# Mutating a helical minibinder against CcmA

The starting design was a helical minibinder of 93 residues, set against cell shape determination protein CcmA from Bacillota (the target sequence may represent a single domain).

Target sequence: MAFGKKKEEVNFEKVETLIGVGTHIQGVISSQGTIRVDGTFSGEIKTQGDLVIGDSGAIEANIEARNVLVAGEIKGNLQVKGKIEITPSGKVIGDIKVKNLIVDEGATFKGSCLMDTGQAKTSAKPNIDEAAK

Starting binder: SLARLLADRVRERFEARFRADSDEADSEAYQNYANILASVVFNLVAQFPDAPPDLSVIESLVDDFLDEVKSPREFNRNFGELAQRIAAYLRSQ

A model of the two together, with the target as the first chain:
């Protein structure tokens, strides 16, 4: 029974793209699946799936993803449809747009957080304004 | 700006509530959470420039959010629910 419990830190079922430790890539990744980065990447990442940055991973990129788990370092802007979770070893520098932000004790985030709350009303004209003339 | 003033006050409330319960490493974590909380509040209020908030309402929502944490392991902060409550208040004005 000692090893019956698995450490499932990330709720991702399948990794379709792995950038391993010691690998450096510069460019654009477009995917429909989950991407894991344990090496270094610079450029752009766009996926319909999830993004996992391992504790050895370092990314300098603009990111679009469904969910993101950060155990390594990210510098750049993130547009995340669902959740970002920054683990104790994780570091994010930049601006994020996200529905839900989970920050573990020890995690670092420096930048601005815009929470996507499903703004339905137009911010341009809650009380427009023709009457002011 | 009113959003910046509120964000600064929210940061101070977080720091005052939790500073006595942290060591040096946890103190950096609390500072980090305080800054994130302030950023979330600032950006939400800034998105509603035509609906200036009652500061006491925002502070009450933040206090309720902070009161839901009962142990050190619960410093894992879910800012989504707070953001939804603040946005709902701002839209209702």
């Amino acid at each position: 029974m000692a090893f019956g419990k698995k450490k499932e830190e990330v709720n991702f079922e399948k990794v379709e793209t792995l950038i391993g430790v010691g690998t450096h890539i510069q460019g654009v990744i477009s995917s429909q699946g989950t991407i894991r980065v344990d090496g270094t990447f610079s450029g752009e990442i766009k996926t319909q799936g999830d993004l996992v940055i391992g504790d050895s991973g370092a990314i300098e990129a603009n990111i679009e993803a469904r969910n993101v788990l950060v155990a390594g370092e990210i510098k750049g802007n993130l547009q995340v449809k669902g959740k970002i979770e920054i683990t104790p070893s994780g570091k994010v520098i930049g601006d994020i747009k996200v529905k839900n932000l989970i920050v573990d004790e020890g995690a670092t985030f420096k930048g601005s957080c815009l929470m996507d709350t499903g703004q339905a009303k137009t911010s341009a004209k809650p009380n427009i304004d023709e009457a002011a003339k | 700006s009113l959003a910046r003033l509120l964000a600064d006050r929210v940061r101070e409330r977080f720091e005052a509530r939790f500073r006595a319960d942290s060591d040096e490493a946890d103190s950096e974590a609390y500072q980090n959470y305080a800054n994130i909380l302030a950023s979330v509040v600032f950006n939400l209020v800034a998105q509603f420039p035509d609906a200036p908030p009652d500061l006491s309402v925002i502070e009450s929502l933040v206090d309720d959010f902070l009161d839901e944490v009962k142990s050190p392991r619960e410093f894992n902060r879910n800012f989504g629910e707070l953001a939804q409550r603040i946005a709902a208040y701002l839209r209702s004005q």

Every complex described here was modelled, and every binding outcome is a prediction drawn from those models, not a measurement.

The binder lay against the target's strands through two helices. On helix 2, Ile36 and Val40 met a nonpolar surface formed by target Val103, Phe109, Cys113 and Met115, while Asn32, Tyr33, Ser39 and Asn43 hydrogen-bonded to the target backbone. On helix 4, Arg77 and Phe79 made backbone hydrogen bonds with target Val103 and Leu101, and Ala83 and Ala87 rested on target Met115 and Thr117.

Each step mutated the baseline, meaning the best design so far, and was judged against it.

## Step 1: Q47E

Binder Gln47, on helix 2, packed against target Leu114. Replacing it with glutamate was predicted to destabilize the complex, and the mutation was dropped.

Glu47 still touched Leu114, but helix 4 lost its backbone bonds from Arg77 and Phe79, while Asn76 gained a bond to the backbone of target Val103. The local contacts do not explain these distant changes.

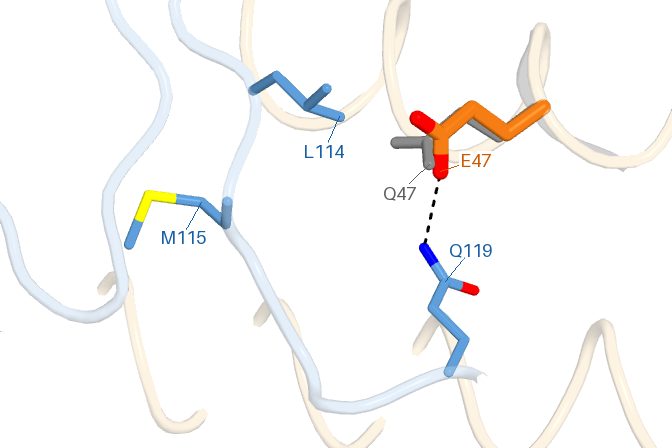
Q47E near target Leu114, Met115 and Gln119, with the old side chain gray, the new one orange and target residues blue. Here and below, any dashes link polar atoms that lie close in one sampled model; a bond that most other predictions lack is treated as absent in the text.

## Step 2: F79L

Phe79, on binder helix 4, lay against target Leu101 and Val103 and shared a backbone bond with Leu101. With leucine here, predicted binding was stronger, and F79L entered the baseline.

The pose shifted, bringing Leu79 onto target Met115. Binder Pro72 now reached target Glu105, and Asn76 packed on Ile102 and bonded to the Val103 backbone, while bonds from binder Arg77, Asn78 and Gly80 disappeared. The smaller side chain may have let helix 4 settle more comfortably.

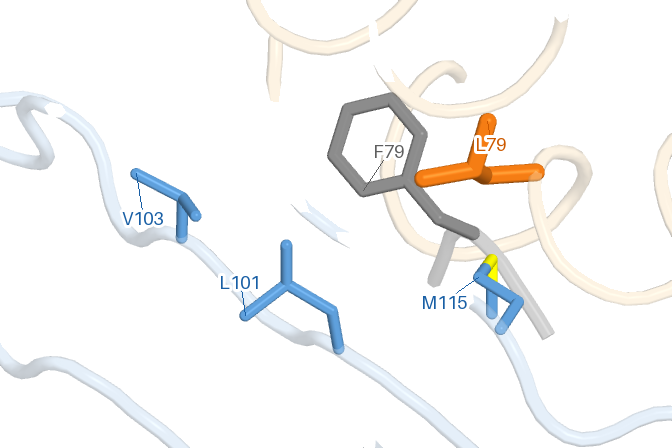
F79L with target Leu101, Val103 and Met115.

## Step 3: N76G

Binder Asn76 packed on target Ile102 and Val103 and hydrogen-bonded to the Val103 backbone. Its mutation to glycine was computed to be highly unfavorable and was rejected.

Gly76 only grazed target Leu101 and Ile102. Removing the amide probably cost helix 4 an anchor, and glycine's flexibility may also have loosened the helix.

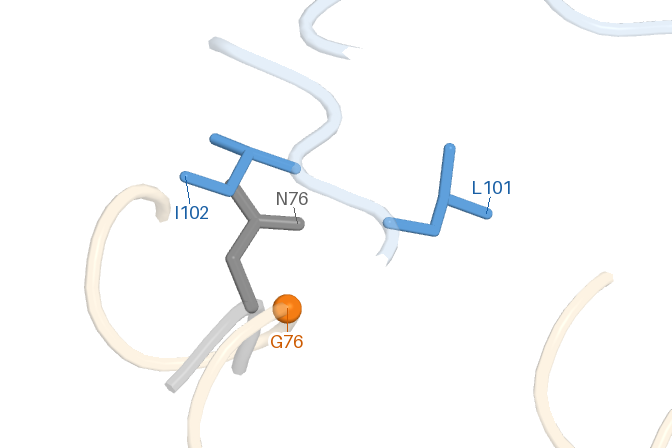
N76G beside target Leu101 and Ile102, with the old binder laid onto the new pose.

## Step 4: S39D

On helix 2, binder Ser39 touched target Ser112 and bonded to the backbone of Cys113. The modelled interaction got weaker with aspartate, so serine stayed.

Asp39 kept the Ser112 contact but lost the hydrogen bond. A small hydroxyl can donate or accept such a bond, whereas a carboxylate normally only accepts and is costly to bury, which may account for the difference.

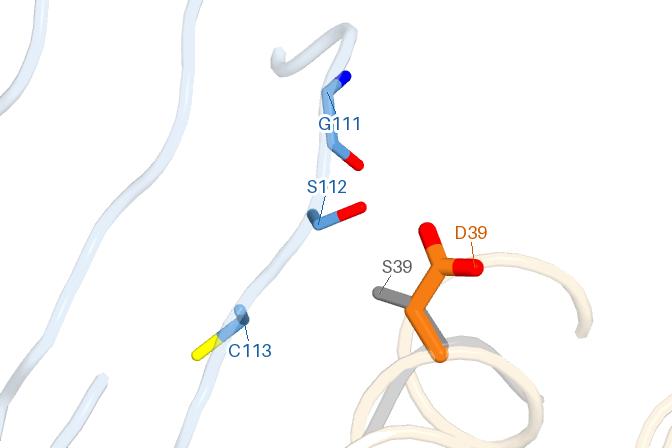
S39D with target Gly111, Ser112 and Cys113, the old binder overlaid on the new pose.

## Step 5: G80Q

Gly80, on binder helix 4, made only glancing contact with target Met115. Glutamine was predicted to stabilize the complex and was carried forward.

Gln80 packed on target Asn100 and Met115 and hydrogen-bonded to the backbone of Lys99. It apparently filled unused space, and glutamine also suits a helix better than glycine does.

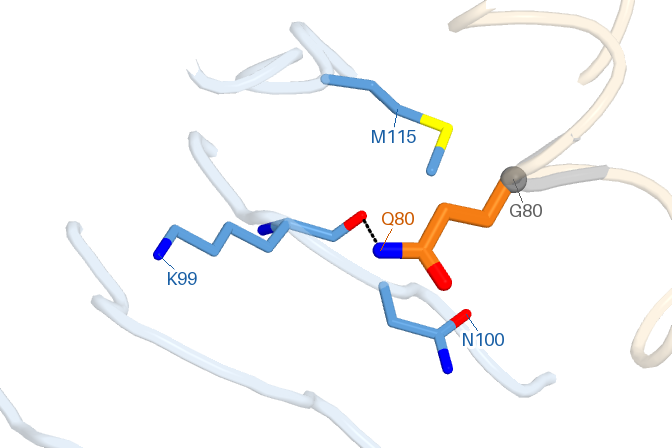
G80Q with target Lys99, Asn100 and Met115, the old binder superimposed on the new pose.

## Step 6: Y33W

Binder Tyr33, on helix 2, rested on target Val103 and bonded to the backbone of Val103, Asp104 and Glu105. Predicted binding was much weaker with tryptophan, which was discarded.

Trp33 found no lasting contact, the pose moved, and binder Arg91 left target Gln119. Aromatic character alone was evidently insufficient; the site probably depended on tyrosine's shape and hydroxyl.

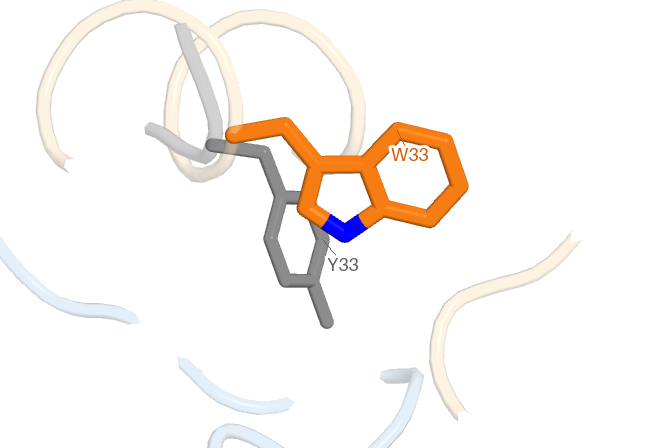
Y33W with the old binder laid onto the new pose and no target residue near enough to draw.

## Step 7: N32H, N43W and P72E

Binder Asn32 brushed target Ala107 and Phe109, Asn43 bonded to the Cys113 backbone and packed on Leu114, and Pro72 touched Glu105. Together, these mutations were predicted to be very harmful, and none was kept.

The model could not place the binder with confidence. Tryptophan may have crowded the strand, or Glu72 may have repelled target Glu105, but no single mutation can be blamed.

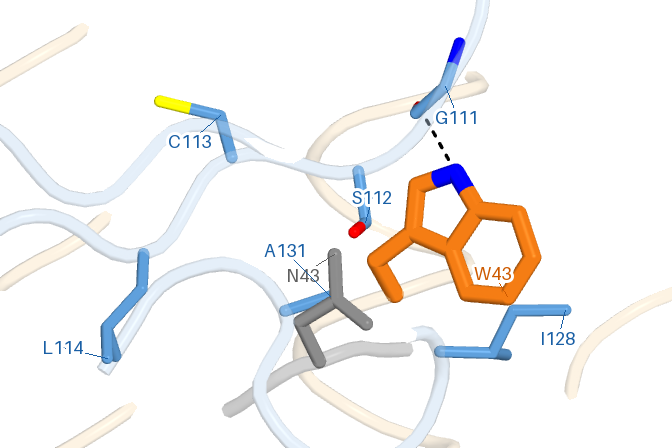
N43W amid target Gly111, Ser112, Cys113 and Leu114.

## Step 8: S39R

Binder Ser39, lying against target Ser112 and bonded to the Cys113 backbone, now became arginine. This was predicted to destabilize the complex severely and was set aside.

No reliable pose emerged. Since both charges had fared poorly here, the position probably sat too close to the strand for a larger, charged side chain.

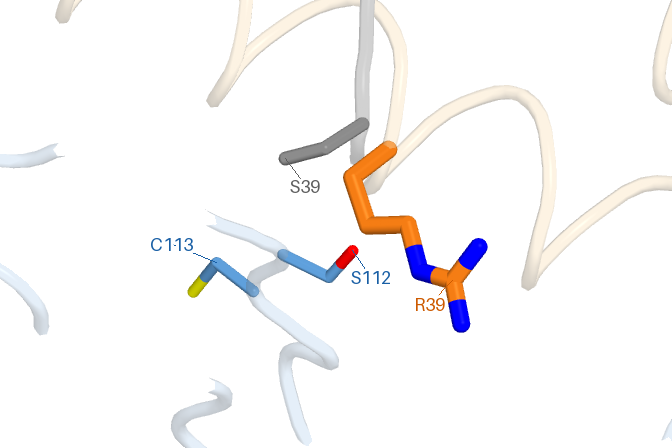
S39R next to target Ser112 and Cys113.

## Step 9: P49K

Pro49, in a binder loop, had no persistent contact with the target. Lysine was predicted to be harmless but no improvement, so the baseline stood.

Lys49 also stayed unengaged, consistent with a position outside the interface.

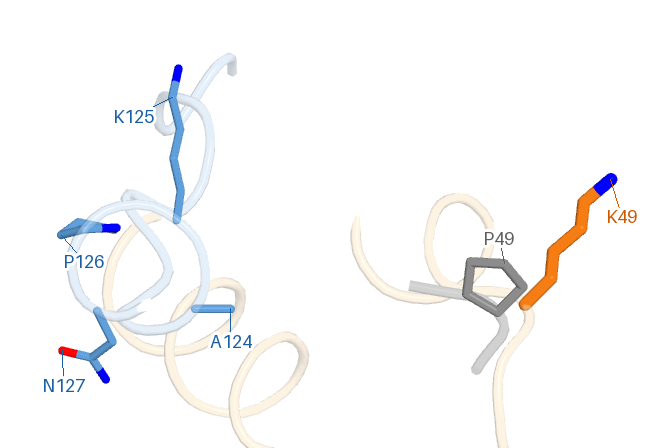
P49K with target Ala124, Lys125, Pro126 and Asn127.

## Step 10: L44H

Leu44, on binder helix 2, lightly touched target Met115 and Thr117. With histidine the modelled interaction got far weaker, and leucine was retained.

His44 packed on target Leu114 and bonded to the Met115 backbone, but the pose shifted, separating binder Gln47 from Leu114 and Gln80 from Asn100. The polar ring may have disturbed the packing around it. A new hydrogen bond need not be a net gain.

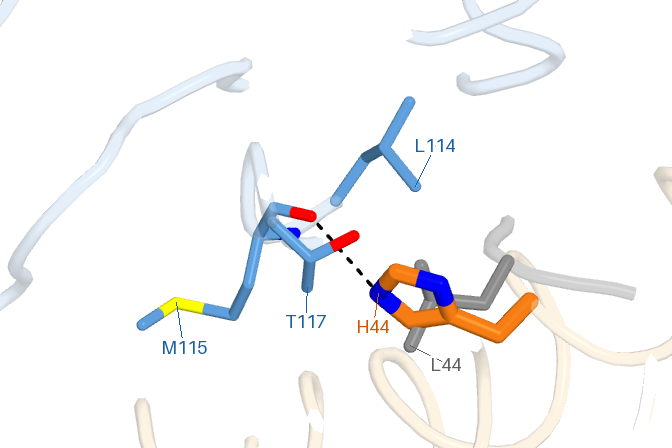
L44H with target Leu114, Met115 and Thr117.

## Step 11: V40T, P49L and N76E

Binder Val40 packed on target Cys113 and Met115, Pro49 lay clear of the target, and Asn76 touched Ile102 and bonded to the Val103 backbone. The combination was computed to be strongly unfavorable and was abandoned.

The binder's placement became uncertain. Threonine brought a hydroxyl to a nonpolar contact, and glutamate removed the amide that glycine had also removed. Either could have mattered, but their effects were not separated.

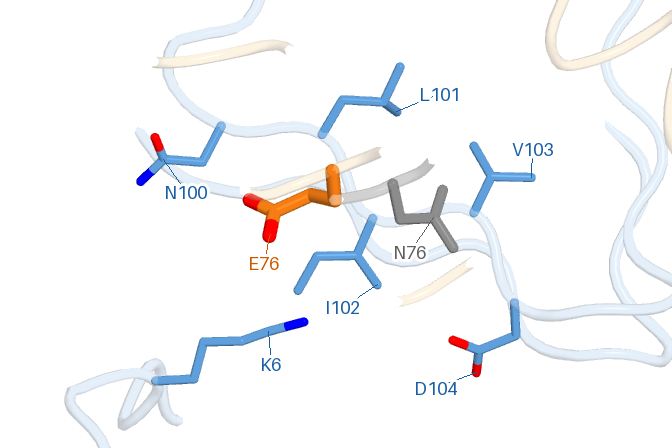
N76E near target residues including Leu101, Ile102, Val103 and Asp104.

## Step 12: N32L, D54Y and P72V

Binder Asn32 skimmed target Ala107 and Phe109, loop residue Asp54 made no regular contact, and Pro72 lay on target Glu105. The trio was predicted to be helpful, and all three joined the baseline.

Leu32 packed against Phe109, Val72 kept the Glu105 contact, and Tyr54 remained off the interface. Leucine against an aromatic ring is a plausible source of the gain, although no mutation was tested alone.

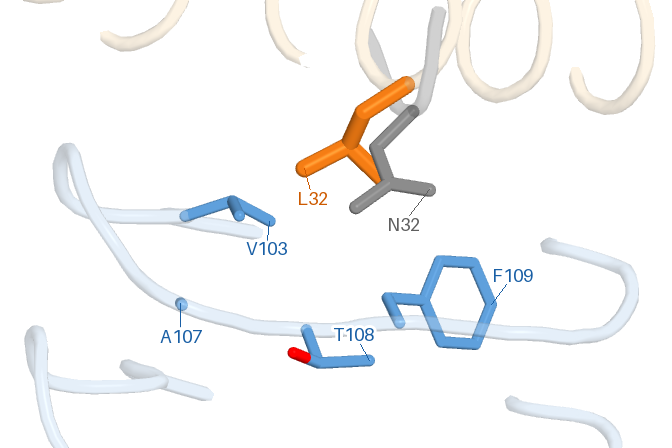
N32L with target Val103, Ala107, Thr108 and Phe109.

## Step 13: S27M, Y33P and Q84E

Binder Ser27 was free of the target, Tyr33 packed on Val103 and bonded to the Val103 and Asp104 backbone, and Gln84 just reached Thr117. Predicted binding was weaker, so the set was rejected.

Neither Met27 nor Pro33 engaged the target. Glu84 packed on target Thr117, and binder Leu32 and Ile36 gained contacts with Val103 and Leu101, but Gln80 lost its bond to Lys99. Losing tyrosine is a likely contributor, given Y33W, though it was not isolated here.

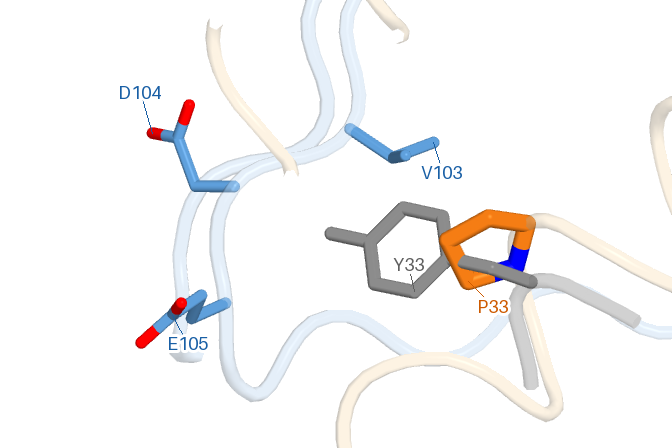
Y33P with target Val103, Asp104 and Glu105.

## Step 14: Q47E

Binder Gln47, still against target Leu114, was mutated to glutamate on the current baseline. This time predicted binding was essentially unchanged, and the mutation was not adopted.

The pose shifted, but Glu47 held the Leu114 contact. Comparison with step 1 suggests that a mutation's effect can depend on the surrounding design.

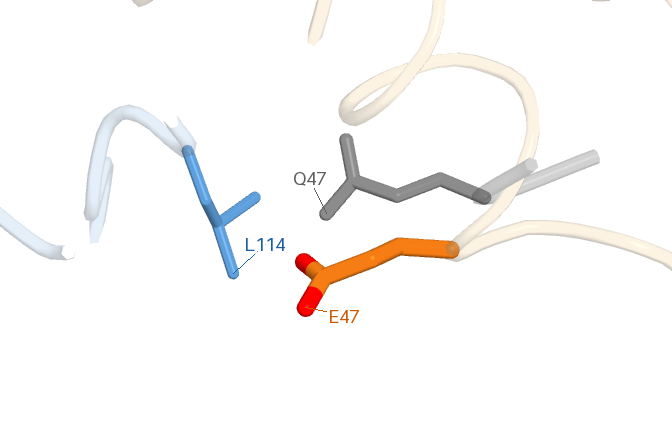
Q47E beside target Leu114.

## Step 15: F14W, Q47E and Q84E

Phe14, on binder helix 1, did not engage the target, while Gln47 packed on target Leu114 and Gln84 grazed Thr117. These mutations were computed to be neutral overall, leaving the baseline in place.

In a shifted pose, Trp14 stayed out of contact, Glu47 and Glu84 packed on Leu114 and Thr117, and binder Gln80 lost its bond to Lys99. Small gains and losses may have cancelled.

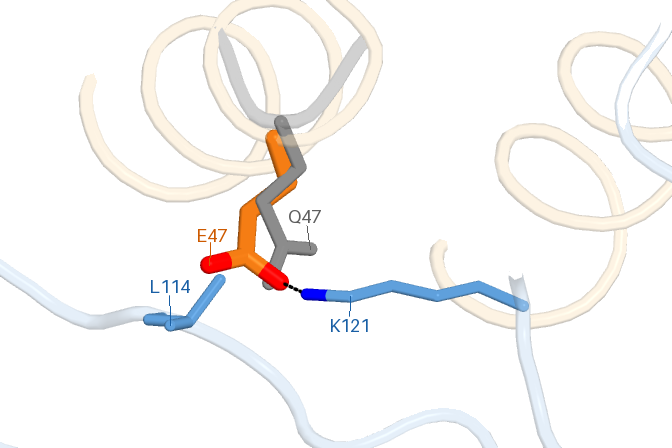
Q47E with target Leu114 and Lys121, the old binder overlaid on the new pose.

## Step 16: L55A

Leu55, on binder helix 3, had no sustained target contact. Alanine left the modelled interaction about as strong and was not kept.

Ala55 made no contact either, so the interface probably did not depend on this side chain.

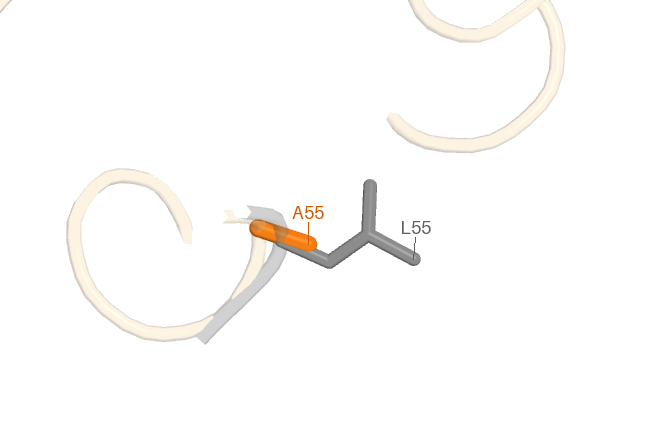
L55A, with no target residue close enough to be shown.

## The resulting design

The best design came from step 12 and carried N32L, D54Y, P72V, F79L and G80Q. Its predicted binding was much stronger than that of the start, and its interface was modelled with confidence.

Final binder: SLARLLADRVRERFEARFRADSDEADSEAYQLYANILASVVFNLVAQFPDAPPYLSVIESLVDDFLDEVKSVREFNRNLQELAQRIAAYLRSQ

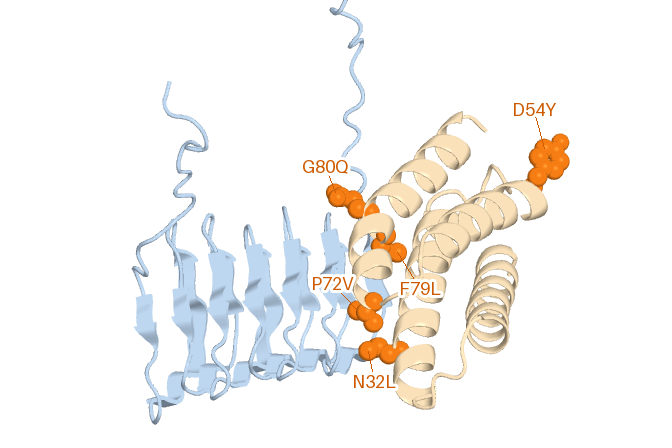
The whole final complex, with the target pale blue, the binder pale orange and side chains differing from the start as orange spheres.

## What this target wants

The predictions favored nonpolar side chains over target Val103, Phe109, Cys113 and Met115. Binder Leu32, Ile36, Val40, Leu79 and Ala83 supplied them, with leucine preferred to phenylalanine at 79. Ile36 and Ala83 were never varied, so their importance rests on contacts alone.

Around this surface, the models favored uncharged polar groups that reached the target backbone: binder Tyr33 to Val103 and Asp104, Ser39 and Asn43 to Cys113, Asn76 to Val103, and Gln80 to Lys99. Single mutations supported tyrosine at 33, small serine at 39, asparagine at 76 and glutamine over glycine at 80.

The predictions argued against charged side chains at binder position 39, tryptophan at 33, histidine at 44 and glycine at 76. Glutamate at 47 offered no predicted benefit, nor did single mutations away from the interface at 49 and 55.